Scientist: The target is the protein NifQ from Rhodobacter capsulatus: MLHFPDPFATGPGPVIPAEALGFILAQGLRECAAGLGPLTARLGLSGADLAALRDRFAPGLELPDLDLPRPEAGPDQQAIETLILWRAGVATPEARWLAAILARRSMETRHLWEDLGLPSRPWLSGMIAHFLPGLAAANARNMRWKKFFYRQICSDAAFSLCLSPSCDDCDERAACFAPD

The starting design is a minibinder of 93 residues: RPLTEAERKARHLRAMMREANRFAAAFYRELEADPSRARRARRRYRRAFRRLLKRRGMSPAEIRHLMRMLSKLLRLAVGAVKEGDPRFARFLE

Folding the sequences together gives this model.
Amino acid sequence: MLHFPDPFATGPGPVIPAEALGFILAQGLRECAAGLGPLTARLGLSGADLAALRDRFAPGLELPDLDLPRPEAGPDQQAIETLILWRAGVATPEARWLAAILARRSMETRHLWEDLGLPSRPWLSGMIAHFLPGLAAANARNMRWKKFFYRQICSDAAFSLCLSPSCDDCDERAACFAPD
Amino acid sequence: RPLTEAERKARHLRAMMREANRFAAAFYRELEADPSRARRARRRYRRAFRRLLKRRGMSPAEIRHLMRMLSKLLRLAVGAVKEGDPRFARFLE
């Protein structure tokens, strides 16, 4: 086990990955109430997907914008979503929803766990390990998640076409390594 | 009711994004068969996709956007080839 906290060994009780989805919905609703846009745009999901996610993880929670489609995604968001789905190791609805959410929130500038409304960084890693086990395994060096995503989609010609066994040495692209 | 112009453009853009996925899947399969030609294949697939976008009447700004999208997908395909992961093509569909 690495020196990082076990996602299930926290305080008086364990991190509960299913509760992470509730925190994410609550943060999206706070952003809607603050006038930042419809919930579909804040979370990168269609209204139908939001309703299904709510029914599973926050039953009874009232959600706005359930009649709206998923908004279009730019190239970085689309690539990160593809990466997460490819790596997920599972084909569950939860994996699909999280791939969209994680990709969408990776477009923001704040730390990813904070931007998602999670209580701490271990909650993000615990959620990913539970719902997206193949993605957790792919981040073998335990990079901060947003940094990992952006390194994987970097299209710098020298980096993107290298077929060597190690691609860890990406040139100094500080902007690519925004804190999660 | 009939689609607005904005809605028609959005549908067209999404269709071309799906084409980018198909191009990246084809690129993956070619590299799987012969990974030594990655740079030559990348140039060929990018050229072919740009030609498609021009034939479909995409604006220069839309072409730049979609070509950036393709380049990122081709980058992921190279990663998938390095790991021998056949699932990459399935996730593009």

Where do they meet?

Colleague: The binder's third helix lies along the target from Gly74 to Arg87, and also reaches target Ile153 and the residues following it. Its fourth helix covers target Leu85 and Trp86. All structures and binding changes here are computed, not measured in a lab.

Scientist: We take that as the working design and compare each round with the best so far. Tell me what R14K with R87L does to affinity.

Colleague: Lowers it, by prediction. Binder Arg14, in the first helix, has a salt bridge to target Glu72, while binder Arg87, in the fourth, only grazes target Trp86 and Gly89. The variant cannot be placed reliably, and neither edit can be blamed alone.

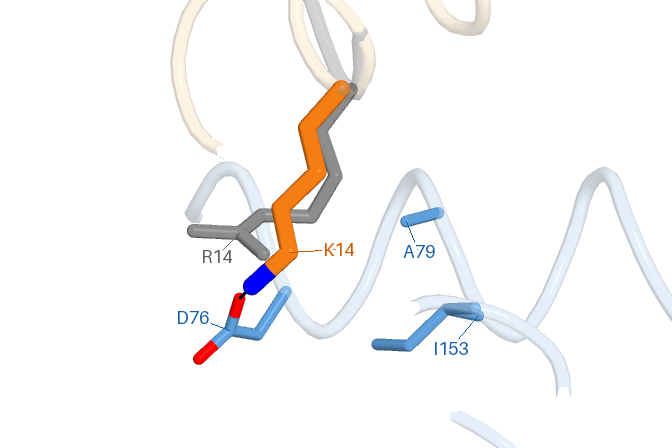
R14K with target Asp76, Ala79 and Ile153, the old binder overlaid on the new pose, with the old side chain gray, the new orange and target residues blue. Throughout, dashed lines are the polar contacts of just the one model drawn; the text goes by what most predictions agree on, which may be fewer bonds.

Scientist: After M69L and R75H, how well does it bind?

Colleague: About as well as before, in the model, so neither is kept. Both sit in the third helix. Leucine keeps methionine's contact with target Gln78 but loses Pro75. Histidine retains arginine's packing and its hydrogen bond to the backbone of target Cys154, adding Ser155 and Ala158. Gains and losses may cancel.

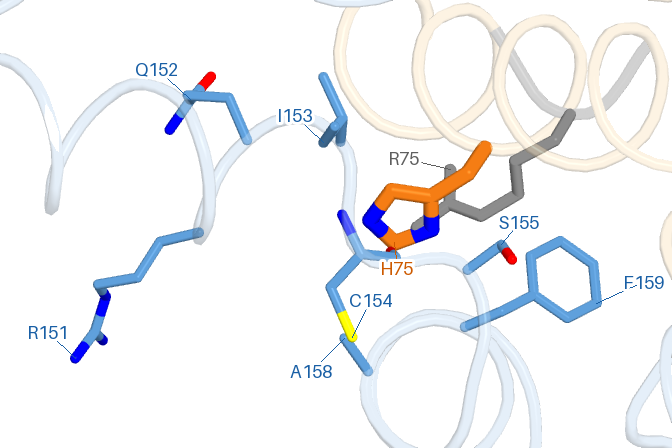
R75H beside target Ile153, Cys154, Ser155 and Phe159.

Scientist: Is R75N a gain-of-affinity edit?

Colleague: No, it reduces predicted affinity. Binder Arg75 lies against target Ile153, Cys154 and Phe159. The shorter asparagine may cover less of that surface, but there is no dependable pose to confirm it.

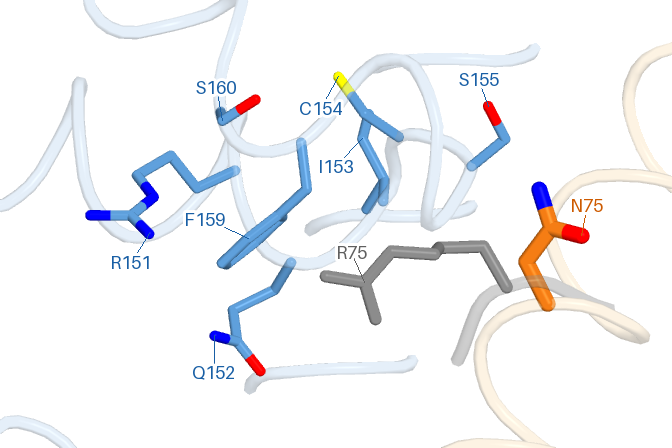
R75N with target Ile153, Cys154 and Phe159.

Scientist: Tell me what K82F does to affinity.

Colleague: Lowers it sharply, the model says. Binder Lys82, near the end of the third helix, touches target Leu163 and hydrogen bonds to the backbone of Ser164. A phenyl ring cannot donate that bond, which may matter, though its placement is uncertain.

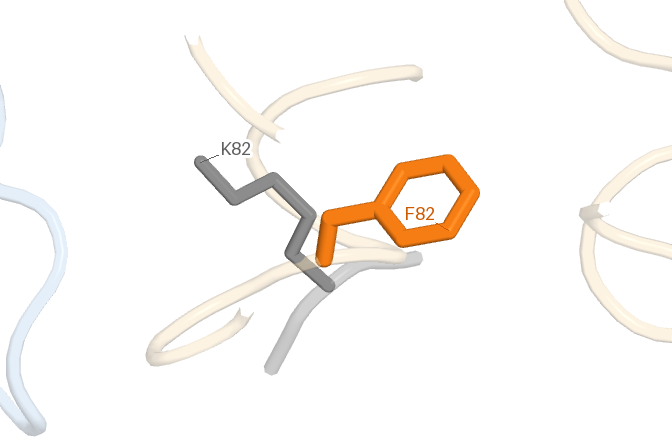
K82F, with the old binder overlaid on the new pose and no target residue close enough to draw.

Scientist: And how well does it bind after K82Q?

Colleague: Less well than the working design, by prediction, though the drop is smaller. The pose is again unresolved. Glutamine is polar but neutral, so the two results suggest that lysine's charge or reach is useful here.

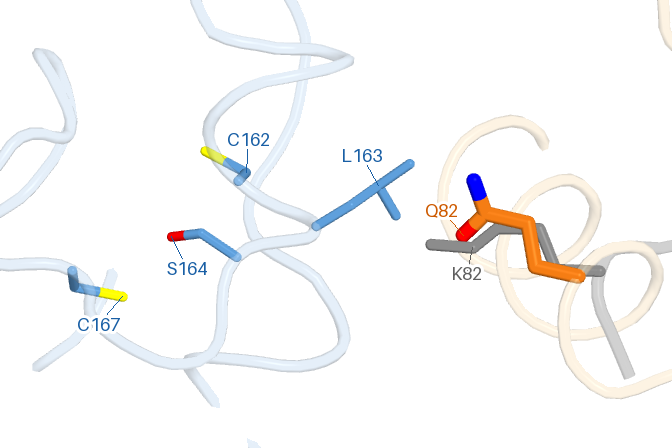
K82Q near target Cys162, Leu163 and Ser164.

Scientist: Does R75N together with R87S gain affinity?

Colleague: Yes, predicted affinity improves greatly, and this becomes the working design. Binder Ser87 hydrogen bonds to target Trp86, which arginine only skimmed, while binder Asp85 gives up its bond to that residue. Binder Asn75 bonds to the backbone of target Ile153, whereas arginine used Cys154. Since R75N alone ranks lower, R87S makes the difference in this background, perhaps because a small hydroxyl fits neatly beside the ring. Whether it needs the asparagine is untested.

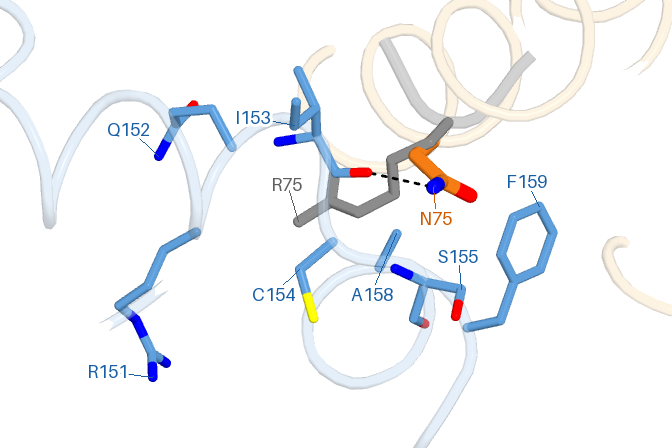
R75N among target Ile153, Cys154, Ser155 and Ala158.

Scientist: Tell me what K82V with F91N does to affinity.

Colleague: Lowers it a great deal, as modelled. Binder Lys82 now bonds to the backbone of target Ala157 and Ala158, whereas valine merely touches Ala157. In the fourth helix, binder Phe91 covers target Leu85 and Trp86; asparagine gains a backbone bond to Trp86 but leaves Leu85. Either the lost bonds or the lost hydrophobic cover could be responsible.

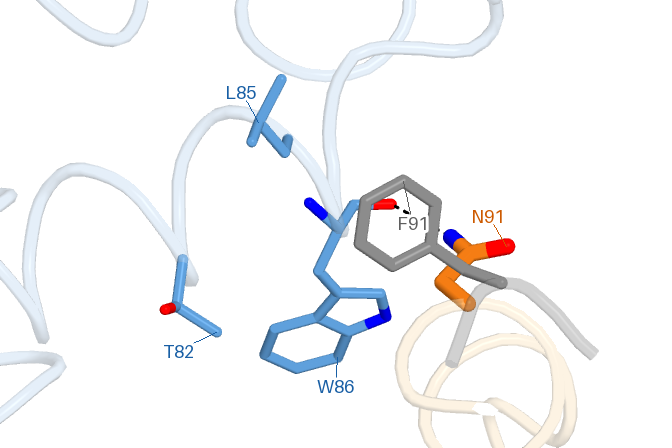
F91N facing target Thr82, Leu85 and Trp86.

Scientist: After A38L and L76I, how well does it bind?

Colleague: It is expected to bind better, and both edits join the working design. Binder Leu76, in the third helix, contacts target Leu83, Gln152 and Ile153; isoleucine trades Gln152 for Ala79 and Trp86. In the second helix, binder Ala38 touches target Phe159, while leucine only brushes Asp156. A better hydrophobic fit for isoleucine is plausible, but this round doesn't separate the edits.

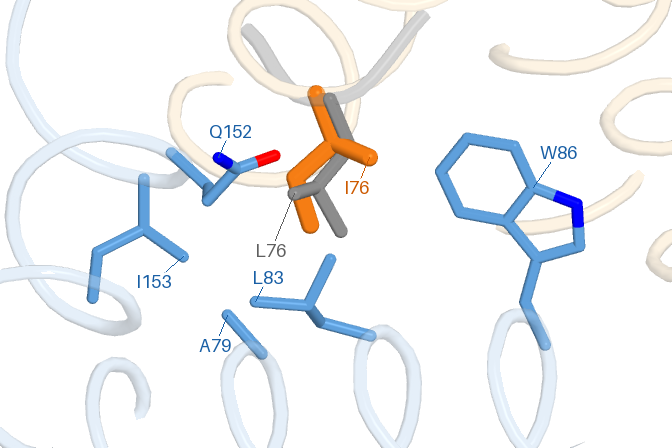
L76I among target Ala79, Leu83, Trp86 and Ile153.

Scientist: Is K72G a gain-of-affinity edit?

Colleague: No, predicted affinity is about unchanged, so lysine stays. Binder Lys72, midway along the third helix, forms a salt bridge with target Asp76 and rests against Ala79 and Ile153. Glycine gives up nearly all of that. New contacts from the binder's second helix to target Ala157, Ala158 and Phe159 may compensate.

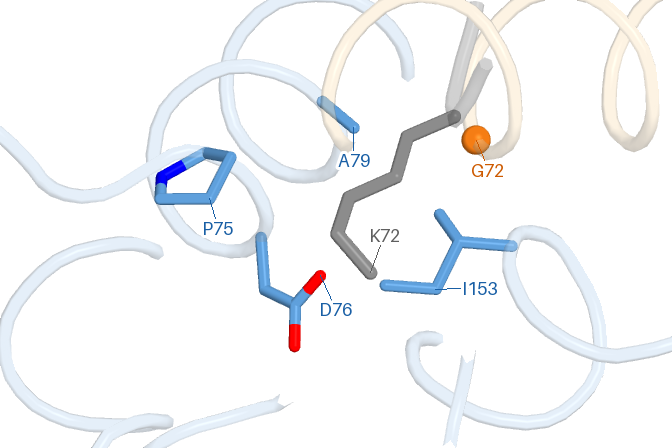
K72G opposite target Asp76, Ala79 and Ile153.

Scientist: Then tell me what K72V does.

Colleague: Lowers computed affinity steeply. Valine still touches target Ala79 and Ile153. It loses the salt bridge, but so does glycine, so that cannot be the whole explanation. Its branched side chain may disturb how the helix sits: binder Leu73 leaves target Thr82, and binder Asn75 loses its hold on target Ile153.

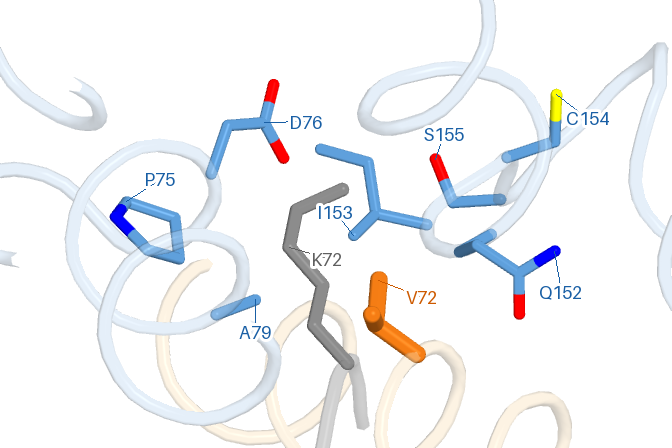
K72V with target Asp76, Ala79, Gln152 and Ile153.

Scientist: How well does it bind after M17L and N75S?

Colleague: Much as before, by prediction, and neither is carried forward. In the first helix, binder Leu17 settles against target Gln78, which methionine scarcely reaches. Binder Ser75 keeps asparagine's bond to the backbone of target Ile153 with less packing, which suggests another small polar residue can serve there.

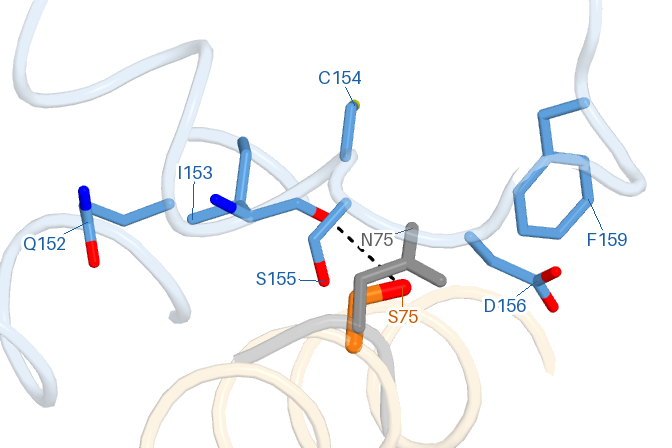
N75S beside target Ile153, Cys154 and Ser155.

Scientist: Does S87K gain affinity?

Colleague: No, it greatly reduces predicted affinity. Serine's hydrogen bond to target Trp86 disappears, and binder Ala80 and Asp85 lose contact with that residue too. Lysine makes only glancing contacts, one with the target's own Arg87, where like charges may repel. Like the starting arginine, it seems too long or too positive for this spot.

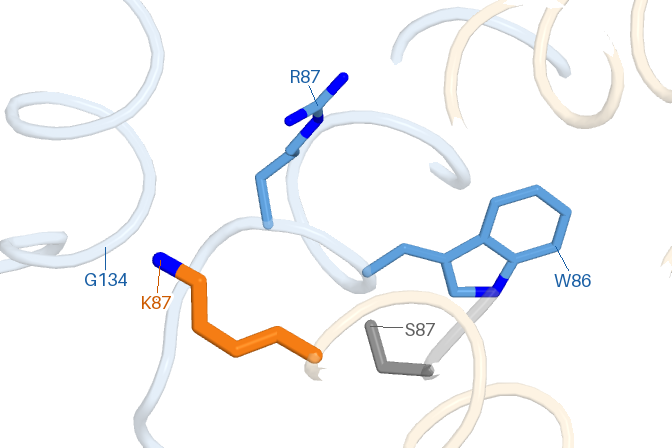
S87K near target Trp86, Arg87 and Gly134.

Scientist: Tell me what A80I does to affinity.

Colleague: Lowers it substantially, in the model. Binder Ala80, in the third helix, sits against target Trp86. Isoleucine does too, but the binder shifts: its Asp85 comes off that tryptophan, and its Asn75 stops packing against target Cys154 and Ser155. There is probably room for little more than a methyl group.

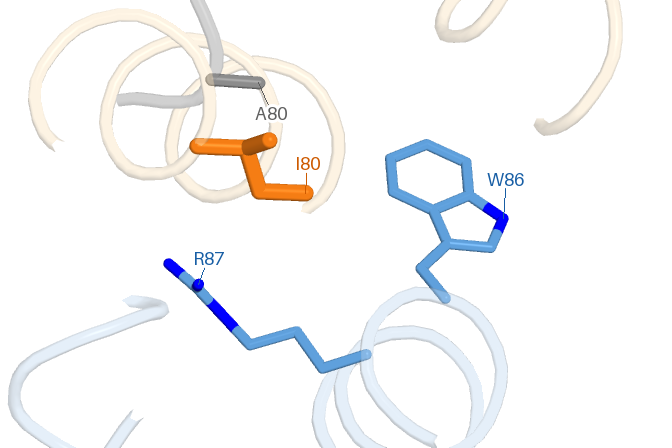
A80I against target Trp86 and Arg87.

Scientist: After I76Y and F88W, how well does it bind?

Colleague: It is predicted to bind far less well. Binder Ile76 nestles among target Ala79, Leu83, Trp86 and Ile153, and binder Phe88 meets the same tryptophan from the fourth helix. Two larger side chains may crowd this patch, but no trustworthy pose emerges to show what either does.

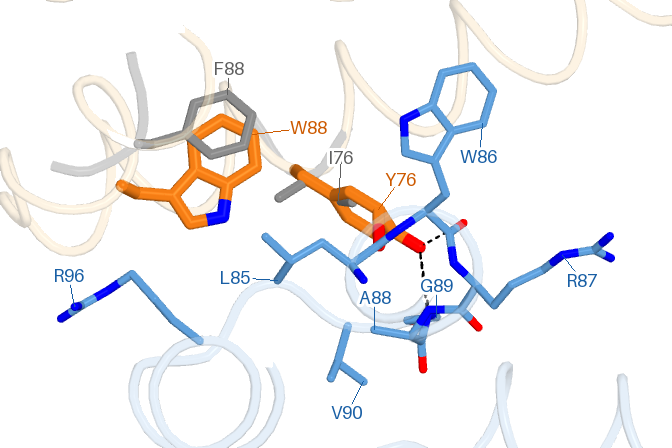
I76Y and F88W with target Leu85, Trp86 and Arg87, the old binder overlaid on the new pose.

Scientist: Is N75Y a gain-of-affinity edit?

Colleague: No, modelled affinity falls. Asparagine bonds to the backbone of target Ile153 and Ser155. Tyrosine bonds instead to target Cys154, Ser160 and Leu161 and spreads over more surface. The contacts don't explain the loss, a reminder that touching more need not rank higher.

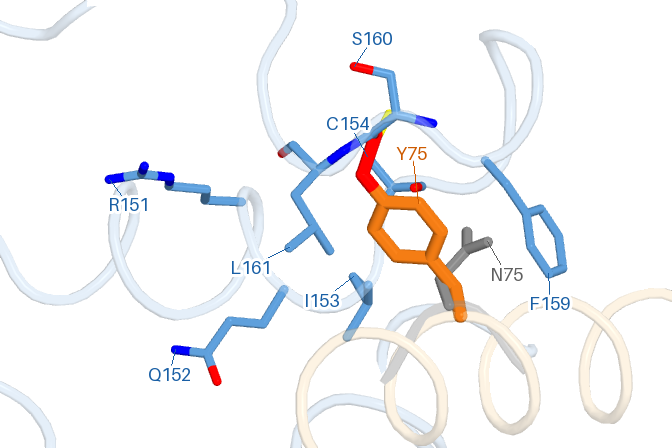
N75Y alongside target Ile153, Cys154, Ser160 and Leu161.

Scientist: Tell me what V78K does to affinity.

Colleague: Leaves it essentially unchanged, by prediction, so valine stays. Binder Val78, in the third helix, hardly reaches target Asp156, while lysine forms a salt bridge with it. The attraction may only just repay the cost of taking both charges away from water.

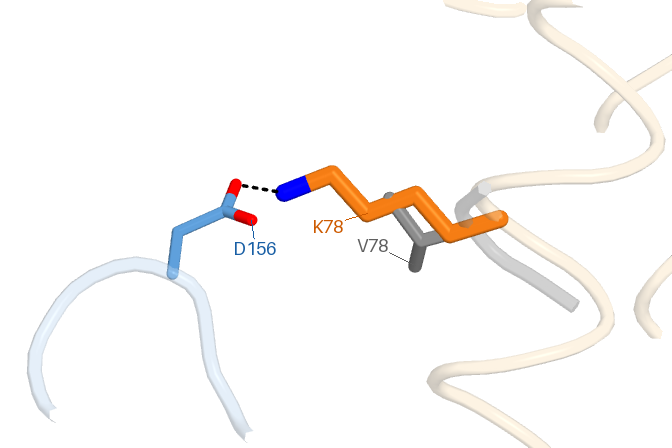
V78K next to target Asp156.

Scientist: After L70F and A89P, how well does it bind?

Colleague: About as well as before, as computed, and the working design stands. These positions, in the binder's third and fourth helices, make no lasting contact with the target before or after. That may be why the edits are tolerated, although some contacts rearrange elsewhere.

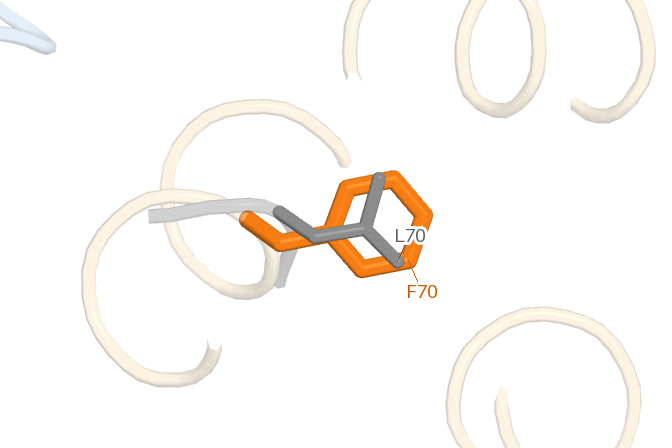
L70F, with no target residue near enough to draw.

Scientist: Does M69F gain affinity?

Colleague: Yes, predicted affinity improves, and the edit is kept. Binder Met69 lies against target Pro75 and Gln78. Phenylalanine holds both and adds Ala79, while binder Arg68 gains a salt bridge to target Asp76. A broad, rigid ring may cover this helix surface better than methionine or the shorter leucine.

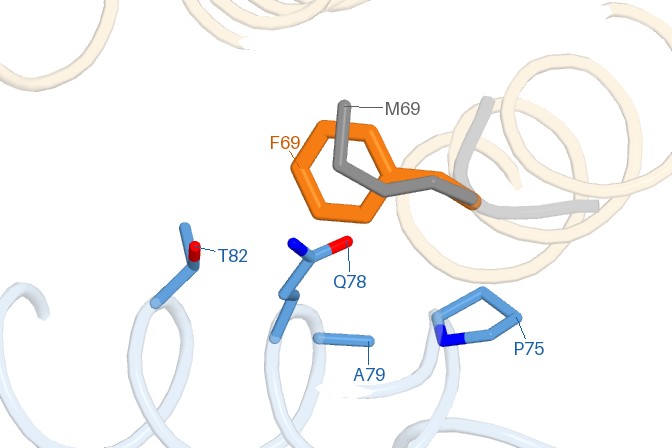
M69F against target Pro75, Gln78 and Ala79.

Scientist: Which design ranks highest overall?

Colleague: That one, carrying A38L, M69F, R75N, L76I and R87S. It is predicted to bind far better than the start, with a confidently modelled interface. Its sequence is: RPLTEAERKARHLRAMMREANRFAAAFYRELEADPSRLRRARRRYRRAFRRLLKRRGMSPAEIRHLMRFLSKLLNIAVGAVKEGDPSFARFLE

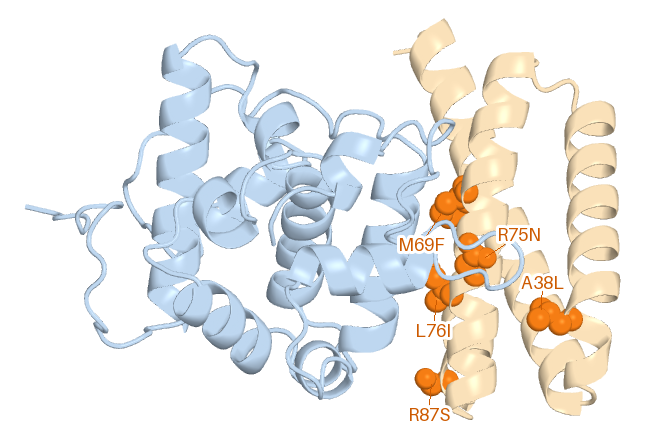
The whole final complex, with the target pale blue, the binder pale orange and side chains that differ from the start as orange spheres.

Scientist: So what does this target want from a binder?

Colleague: The predictions favor a close fit around target Trp86. The binder supplies it with a small Ala80, a hydrogen bond from Ser87, aromatic cover from Phe88 and Phe91, and a medium-sized hydrophobic Ile76 that also reaches target Leu83 and Ile153.

Further along, they favor an aromatic ring at binder position 69, over target Pro75, Gln78 and Ala79. At binder position 75, a small polar side chain bonding to the backbone of target Ile153 does well once serine is at 87. Complementary charges flank this core: binder Arg68 and Lys72 meet target Asp76, and binder Glu83 and Asp85 meet target Arg87, though single salt bridges can come or go with little predicted effect. Binder Lys82 is worth retaining, since every variant replacing it ranks lower, even though it is not among the final contacts.

On the binder, the predictions argue against extra bulk at 80, a long positive side chain at 87, valine at 72, tyrosine at 75, and enlarging 76 and 88 together.